Student: The target is a thioredoxin-dependent peroxiredoxin from the Terrabacteria group, or possibly one domain of it: MTERVILEPGQPAPDFSLQDQDGNTRSLADFRGEKVVLFFIPEAMTPACTKESCEFQESSDQLATAGYRVLGMSRDSVERLRRFADRDGLEYPFLSDPDAAVHRAYGAYGTKNSYGRIVEGVIRSTFVIDADGLIEHALTNIKATGHVARVLKLLGLDA

The starting minibinder is: SLLAYYERKLAEYIAQARELFEALMRGEISQAEYRRRFRPLRRIIQRYKELVRRAAAEEARRQ

Computed backbone of the complex, before any changes:
Amino acid sequence: MTERVILEPGQPAPDFSLQDQDGNTRSLADFRGEKVVLFFIPEAMTPACTKESCEFQESSDQLATAGYRVLGMSRDSVERLRRFADRDGLEYPFLSDPDAAVHRAYGAYGTKNSYGRIVEGVIRSTFVIDADGLIEHALTNIKATGHVARVLKLLGLDA
Amino acid sequence: SLLAYYERKLAEYIAQARELFEALMRGEISQAEYRRRFRPLRRIIQRYKELVRRAAAEEARRQ
Repeated sequence: MTERVILEPGQPAPDFSLQDQDGNTRSLADFRGEKVVLFFIPEAMTPACTKESCEFQESSDQLATAGYRVLGMSRDSVERLRRFADRDGLEYPFLSDPDAAVHRAYGAYGTKNSYGRIVEGVIRSTFVIDADGLIEHALTNIKATGHVARVLKLLGLDA
Repeated sequence: SLLAYYERKLAEYIAQARELFEALMRGEISQAEYRRRFRPLRRIIQRYKELVRRAAAEEARRQ
């Protein structure tokens, strides 16, 4: 019985090597020298996940100007992520982790309450990773509503 | 150069911390043991990050 991993600021972010919605392999090392906002969603194309993903897209130019690259992650297949990106105009990489191995390494998978039942699943989370690949902020078990605005405020980018 | 030396040291300690985390993920150590061993690495990593920052700023002023 392994408790959910809790990442601490200052530690190296767990590595990954996963395909994005275009079939391109993306690893965390590809982003050395840049900062990363990596967010985990329970399921592509659902209303809450769509709203969160679109809000990150709307903020992506502002984030890029401040040196942050946005990456999404979910257990959805590459094909389903392609459909999600096409439907909703998402341009940043969305990474497919179908066995949840990377989710577990980030502590983004575990026990949650779903309509009164205790189930295991993806825990909505966002990690800010600095240019050295170290965790700057670890936000787990968050609500989708208002989340992107809270991330922007955390990074000093709110207007 | 001093900047290059600090950058190499930073990378070495980050690699050590990554190896420690991977041992946790393989089940070789507990979360408590990981935190105990990571804490001193975190301090060393933060020290070298500051040394890199200062050395980089010094070189920028000279150019």

How does it sit on the target?

Tutor: The complexes are models, so both structures and binding outcomes are predicted rather than measured. Two binder helices lie against a surface made mostly of loops. From the first, Ile14, Ala17 and Arg18 gather around target Pro12, while Phe21 and Met25 meet target Val5. From the second, Phe38 rests on target Gln11. Binder Arg18, Arg35 and Lys49 form salt bridges with target Asp15, Glu8 and Asp130, respectively.

Student: Take each mutant against the parent, the best binder so far. What about Ile14 to Val with Gln31 to Phe?

Tutor: Computed binding goes down, so the parent stays. Binder Ile14 lies against target Pro12 and Leu134, and the shorter valine may fill that space poorly. Binder Gln31 only grazes target Val5 and Ile6. The mutant cannot be placed reliably, so either replacement could be responsible.

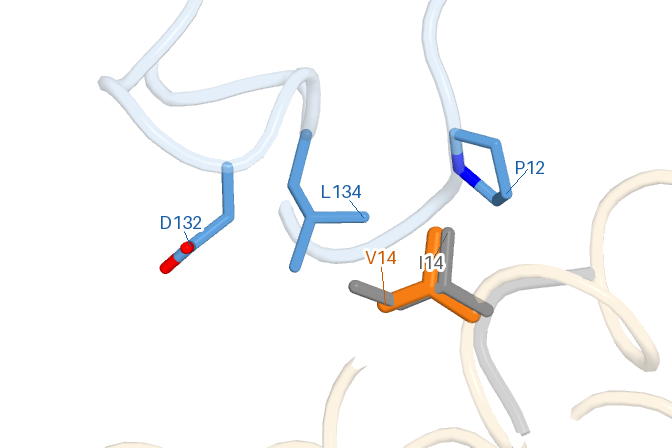
Ile14 to Val near target Pro12 and Leu134, with the old side chain gray, the new one orange and target residues blue. These views use one predicted model apiece and draw its polar contacts as dashes; the description keeps to bonds found in a majority of the models.

Student: And Phe21 to Val with Met25 to Gln?

Tutor: That pair also takes computed binding down. In the parent, Phe21 covers target Val5, Leu7 and Pro14, and Met25 reaches target Val5 and Ala105. Smaller or more polar side chains may suit this hydrophobic patch less, though the mutant's position is uncertain.

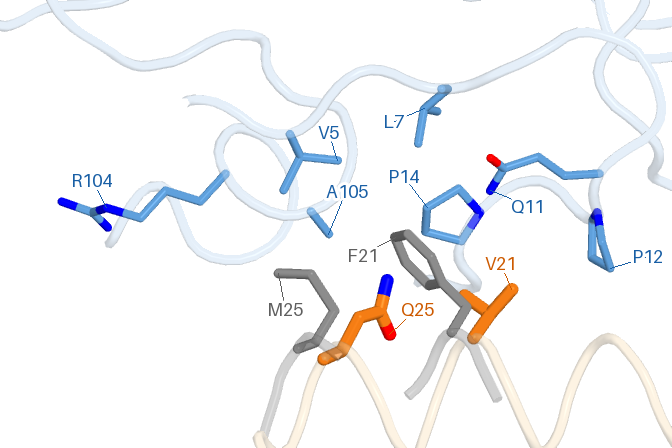
Phe21 to Val and Met25 to Gln, with target Val5, Leu7, Pro14 and Ala105.

Student: What happens with Arg18 to Ala and Met25 to Ala?

Tutor: Computed binding is about level, and the parent is retained. Binder Ala18 still touches target Pro12 but loses both the bridge to target Asp15 and a like-charge encounter with target Arg32, which might offset each other. Binder Ala25 makes no lasting contact, so methionine seems dispensable here.

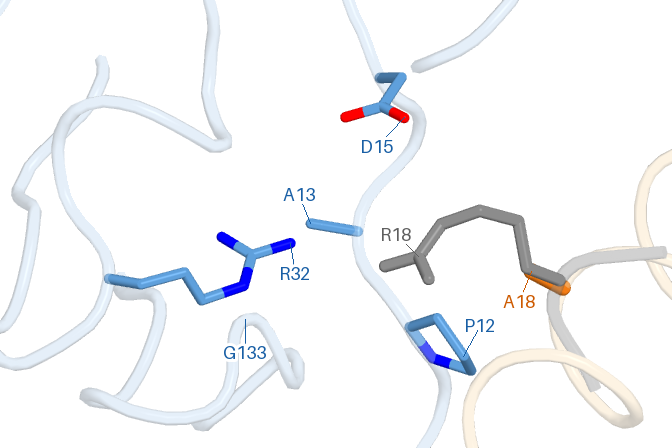
Arg18 to Ala, with target Pro12, Asp15 and Arg32.

Student: How about Phe21 to Ser and Lys49 to Tyr?

Tutor: Computed binding goes down sharply. No dependable arrangement emerges, but serine presumably cannot cover the target's hydrophobic patch, and tyrosine lacks the charge that pairs binder Lys49 with target Asp130.

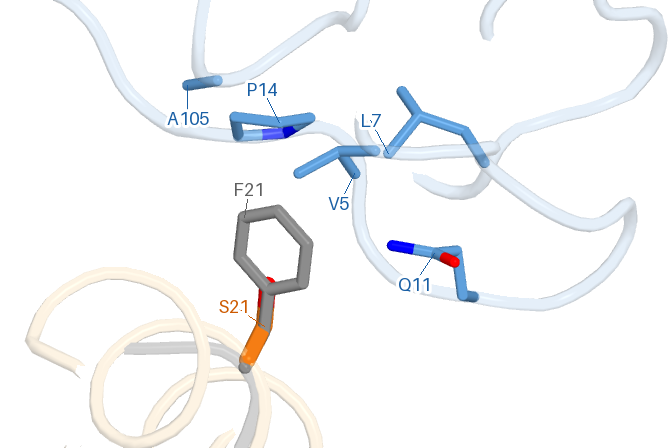
Phe21 to Ser overlaid on the parent's pose, with target Val5, Leu7 and Pro14.

Student: Leu10 to Arg, together with Met25 to Trp?

Tutor: Computed binding hardly moves, so neither is kept. Binder Arg10 turns a faint contact with target Asp132 into a salt bridge, and Trp25 spreads onto target Met1 and Arg104. However, binder Lys49 leaves target Leu134. Added contacts need not mean a net gain.

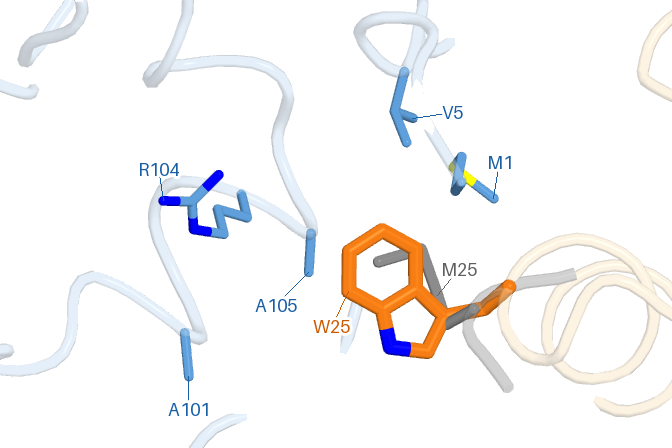
Met25 to Trp, with target Met1, Val5, Arg104 and Ala105.

Student: What do Glu7 to Arg and Phe21 to Leu do?

Tutor: Computed binding goes up, and this becomes the parent. Binder Leu21 keeps target Pro14 and exchanges target Val5 and Leu7 for Pro12. Hydrogen bonds appear from binder Arg18 to the backbone of target Ala13 and from binder Gln31 to target Glu3. Leucine may let the helices settle better while staying hydrophobic. Binder position 7 has no stable contact either way, but its charge reversal could also contribute.

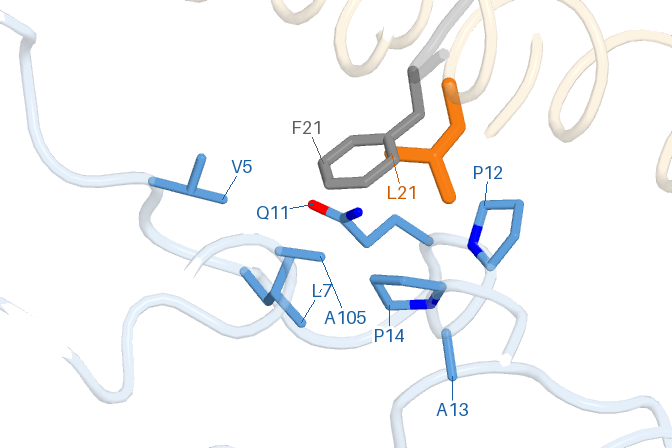
Phe21 to Leu, with target Val5, Leu7, Pro12 and Pro14.

Student: What about Met25 to Ala with Gln31 to Phe?

Tutor: Down goes computed binding, and both are set aside. In this parent, Gln31 hydrogen bonds to target Glu3 and the backbone of target Arg4 and Ile6. Phenylalanine's ring cannot make such bonds and only skims the surface. Binder Ala25 also loses target Ala105, though its earlier tolerance points suspicion toward Phe31.

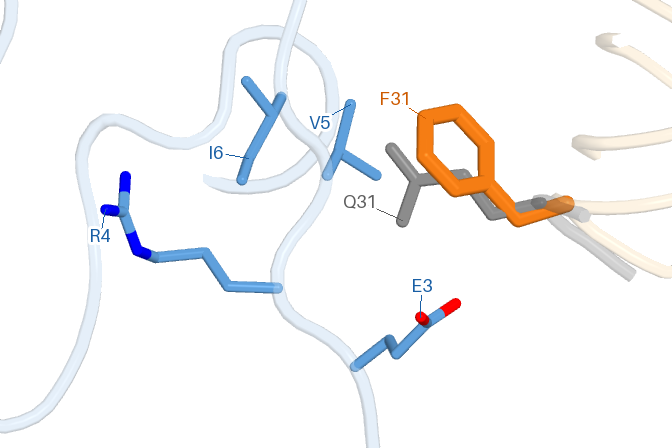
Gln31 to Phe, with target Glu3, Arg4, Val5 and Ile6.

Student: And Leu10 to Phe with Arg35 to Ile?

Tutor: Computed binding goes down. Binder Phe10 gains packing against target Asp132 and Leu134, but Ile35 gives up the salt bridge to target Glu8. Binder Arg39 takes over that pairing, yet binder Leu21 loses target Pro12 and Gln31 loses its bond to target Glu3, so the gains apparently fall short.

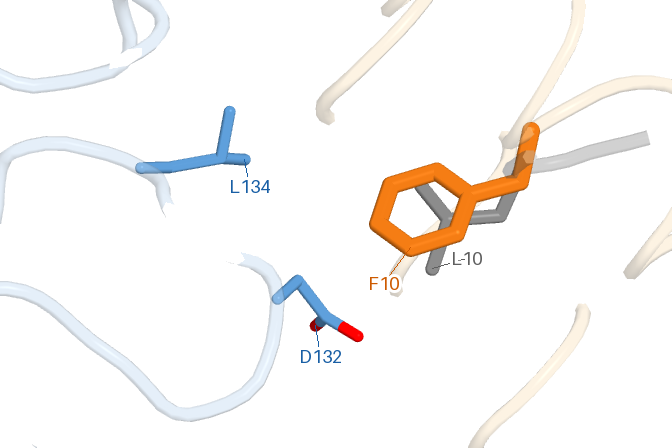
Leu10 to Phe, with target Asp132 and Leu134.

Student: How does Ala17 to Arg fare with Gln31 to Val?

Tutor: Computed binding goes far down. The parent's small Ala17 sits against target Pro12, where arginine may not fit, and valine lacks glutamine's hydrogen-bonding amide. Both are inferences, since the mutant has no trustworthy pose.

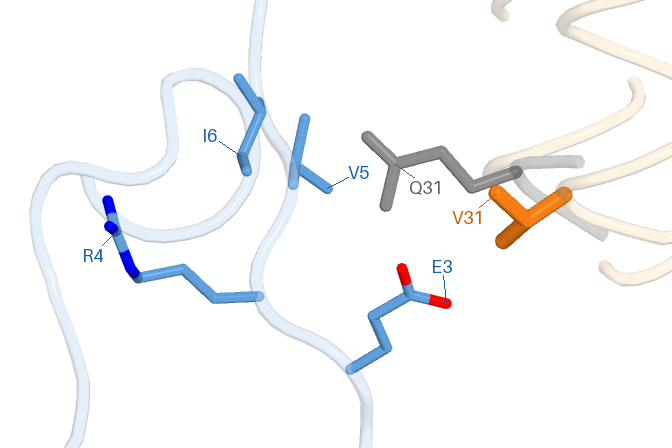
Gln31 to Val overlaid on the parent's pose, with target Glu3, Arg4 and Ile6.

Student: Arg18 to Tyr and Phe38 to Tyr?

Tutor: Together they bring computed binding down. Binder Tyr18 adds hydrogen bonds to target Arg32 and the Gly133 backbone, and Tyr38 to the backbone of target Gly10 and Gln11. But the bridge to target Asp15 goes, and binder Gln31 loses contacts with target Glu3 and Val5. The new bonds may not repay those losses and the cost of burying polar groups.

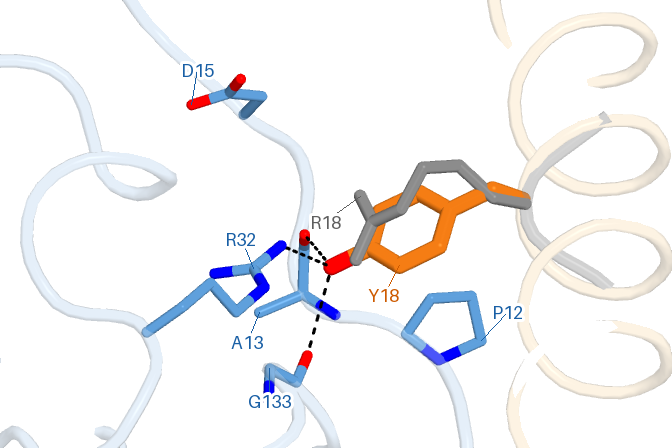
Arg18 to Tyr, with target Asp15, Arg32 and Gly133.

Student: What of Arg18 to Glu with Gln31 to Phe?

Tutor: Computed binding goes down steeply. The mutant's placement is unresolved, but glutamate would put negative charge near target Asp15, and phenylalanine would again remove the hydrogen bonds of the binder's Gln31 side chain.

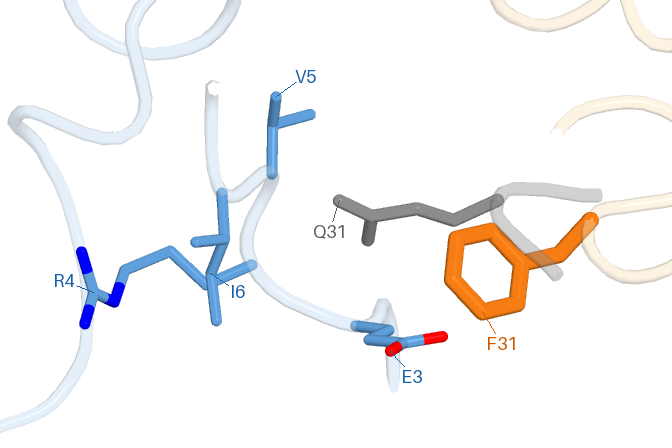
Gln31 to Phe overlaid on the parent's pose, with target Glu3, Arg4 and Ile6.

Student: And Met25 to Val with Tyr34 to Phe?

Tutor: This pair sends computed binding up and joins the parent. Binder Val25 still touches target Ala105, while Phe34 stays against target Gln11 without tyrosine's hydrogen bond. Binder Leu24 now meets target Val5, and Gln31 rests against target Ile6 but loses its bonds to target Glu3 and Arg4. Snugger packing may outweigh the lost bonds, though neither replacement can be credited alone.

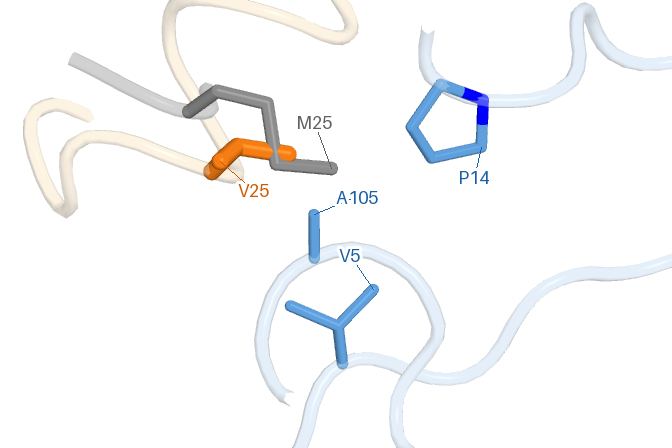
Met25 to Val, with target Val5, Pro14 and Ala105.

Student: What happens with Leu10 to Lys and Ala17 to Ile?

Tutor: Computed binding goes a long way down, leaving the parent in place. Binder Lys10 gains a bridge to target Asp132, and Ile17 still touches target Pro12. However, binder Arg18, Leu21 and Leu24 lose contacts with target Ala13, Pro14 and Val5, respectively. The bulkier isoleucine may be levering the helix away.

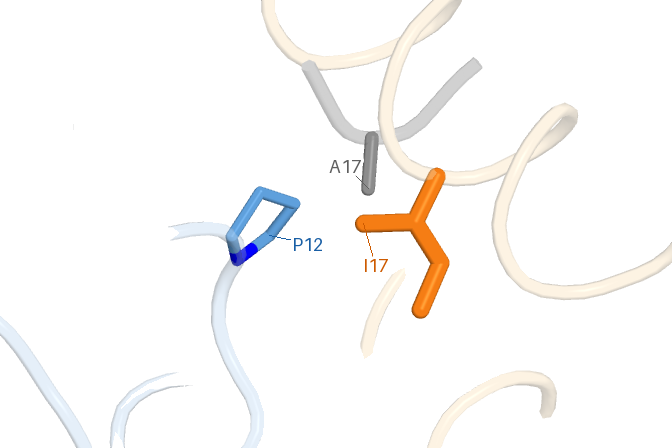
Ala17 to Ile, with target Pro12.

Student: Phe34 to Leu, along with Phe38 to Ser?

Tutor: Computed binding is down heavily. In the parent, both rings lie on target Gln11, and Phe38 also covers target Gly10 and Pro12. Smaller side chains probably lose that broad cover over the loop, although the mutant has no clear pose to inspect.

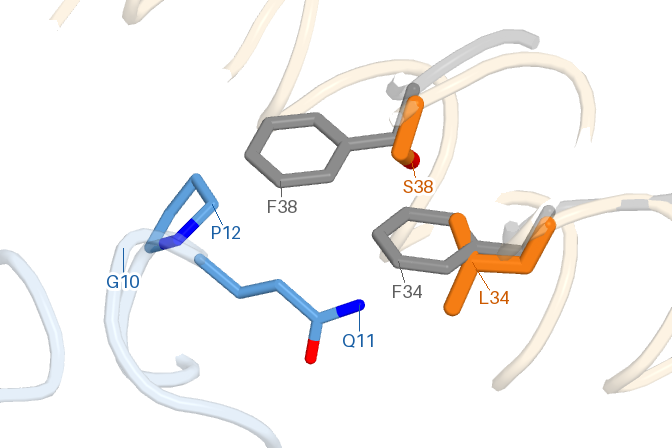
Phe38 to Ser and Phe34 to Leu, with target Gly10, Gln11 and Pro12.

Student: How about Ala23 to Leu and Arg43 to Pro?

Tutor: Computed binding goes up greatly, making this the parent. Neither position holds a target contact before or after. Elsewhere, binder Gln31 gains a backbone hydrogen bond to target Glu3, and Lys49 regains target Leu134. Proline might reshape the second helix, but the contacts do not explain so large a gain.

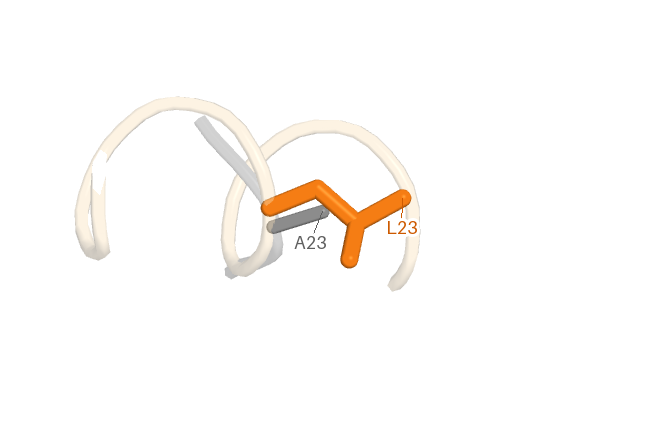
Ala23 to Leu, with no target residue near enough to draw.

Student: What do Ala17 to Val and Phe38 to Thr do?

Tutor: They push computed binding far down and are not kept. Valine may crowd target Pro12, and threonine probably cannot replace a ring across target Gly10 and Gln11. Without a reliable pose, both explanations remain tentative.

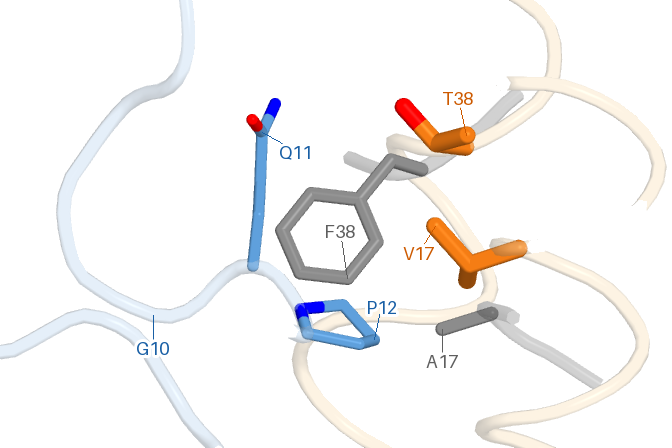
Phe38 to Thr and Ala17 to Val, with target Gly10, Gln11 and Pro12.

Student: And Val25 to Trp with Arg35 to His?

Tutor: Computed binding goes down by a lot. Binder His35 touches target Glu8 without a salt bridge, as expected of a mostly neutral side chain. Binder Trp25 keeps target Ala105, but Leu24 loses target Val5. Tryptophan is tolerated in an earlier mutant, so the lost bridge is a likely factor, though bulk may matter more in this parent.

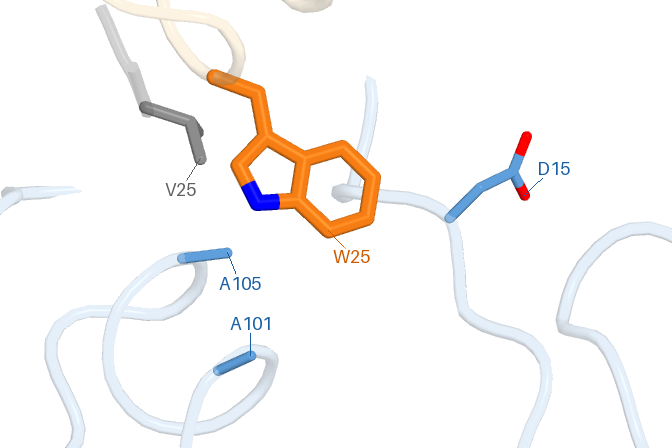
Val25 to Trp, with target Asp15, Ala101 and Ala105.

Student: What about Arg35 to Met with Lys49 to Arg?

Tutor: Computed binding goes down, so the parent stands. Binder Arg49 bridges to target Asp132 as well as Asp130, but Met35 only brushes target Glu8. Binder Arg42 pairs with that glutamate instead, apparently without making up the loss.

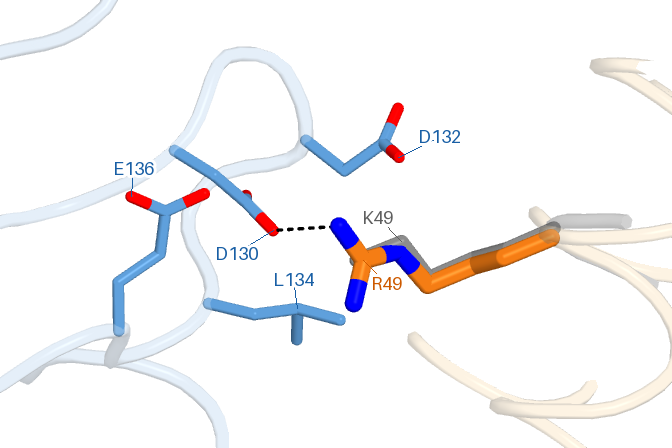
Lys49 to Arg, with target Asp130, Asp132 and Leu134.

Student: Which design comes out best overall?

Tutor: The one carrying Glu7 to Arg, Phe21 to Leu, Ala23 to Leu, Met25 to Val, Tyr34 to Phe and Arg43 to Pro. Its computed binding is far above the start's, and its interface is predicted with confidence. Its sequence is: SLLAYYRRKLAEYIAQARELLELLVRGEISQAEFRRRFRPLRPIIQRYKELVRRAAAEEARRQ

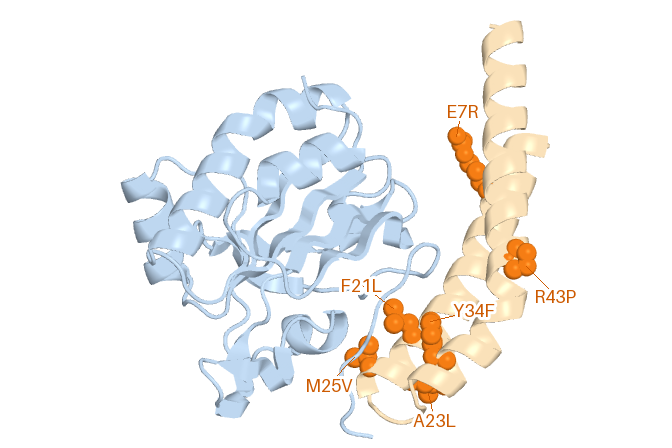
The final complex, with the target pale blue, the binder pale orange and side chains that differ from the start as orange spheres.

Student: So what does this target want from a binder?

Tutor: The predictions favor close hydrophobic packing around the target loop from Gly10 to Pro14. On the binder, that means a small Ala17, leucine at 21 and phenylalanines at 34 and 38, flanked by Ile14, Leu24 and Val25 against target Leu134, Val5 and Ala105. They also favor a hydrogen-bonding Gln31 beside the backbone of target Ile6, and positive side chains at binder 18, 35 and 49, facing target Asp15, Glu8 and Asp130.

Because the replacements come in pairs, these preferences are inferred. Still, computed binding goes down in every mutant that enlarges binder Ala17 or replaces Gln31, Arg35 or Phe38. The predictions argue against those changes, against negative charge at binder 18, and against adding contacts at the edge while sacrificing the established ones.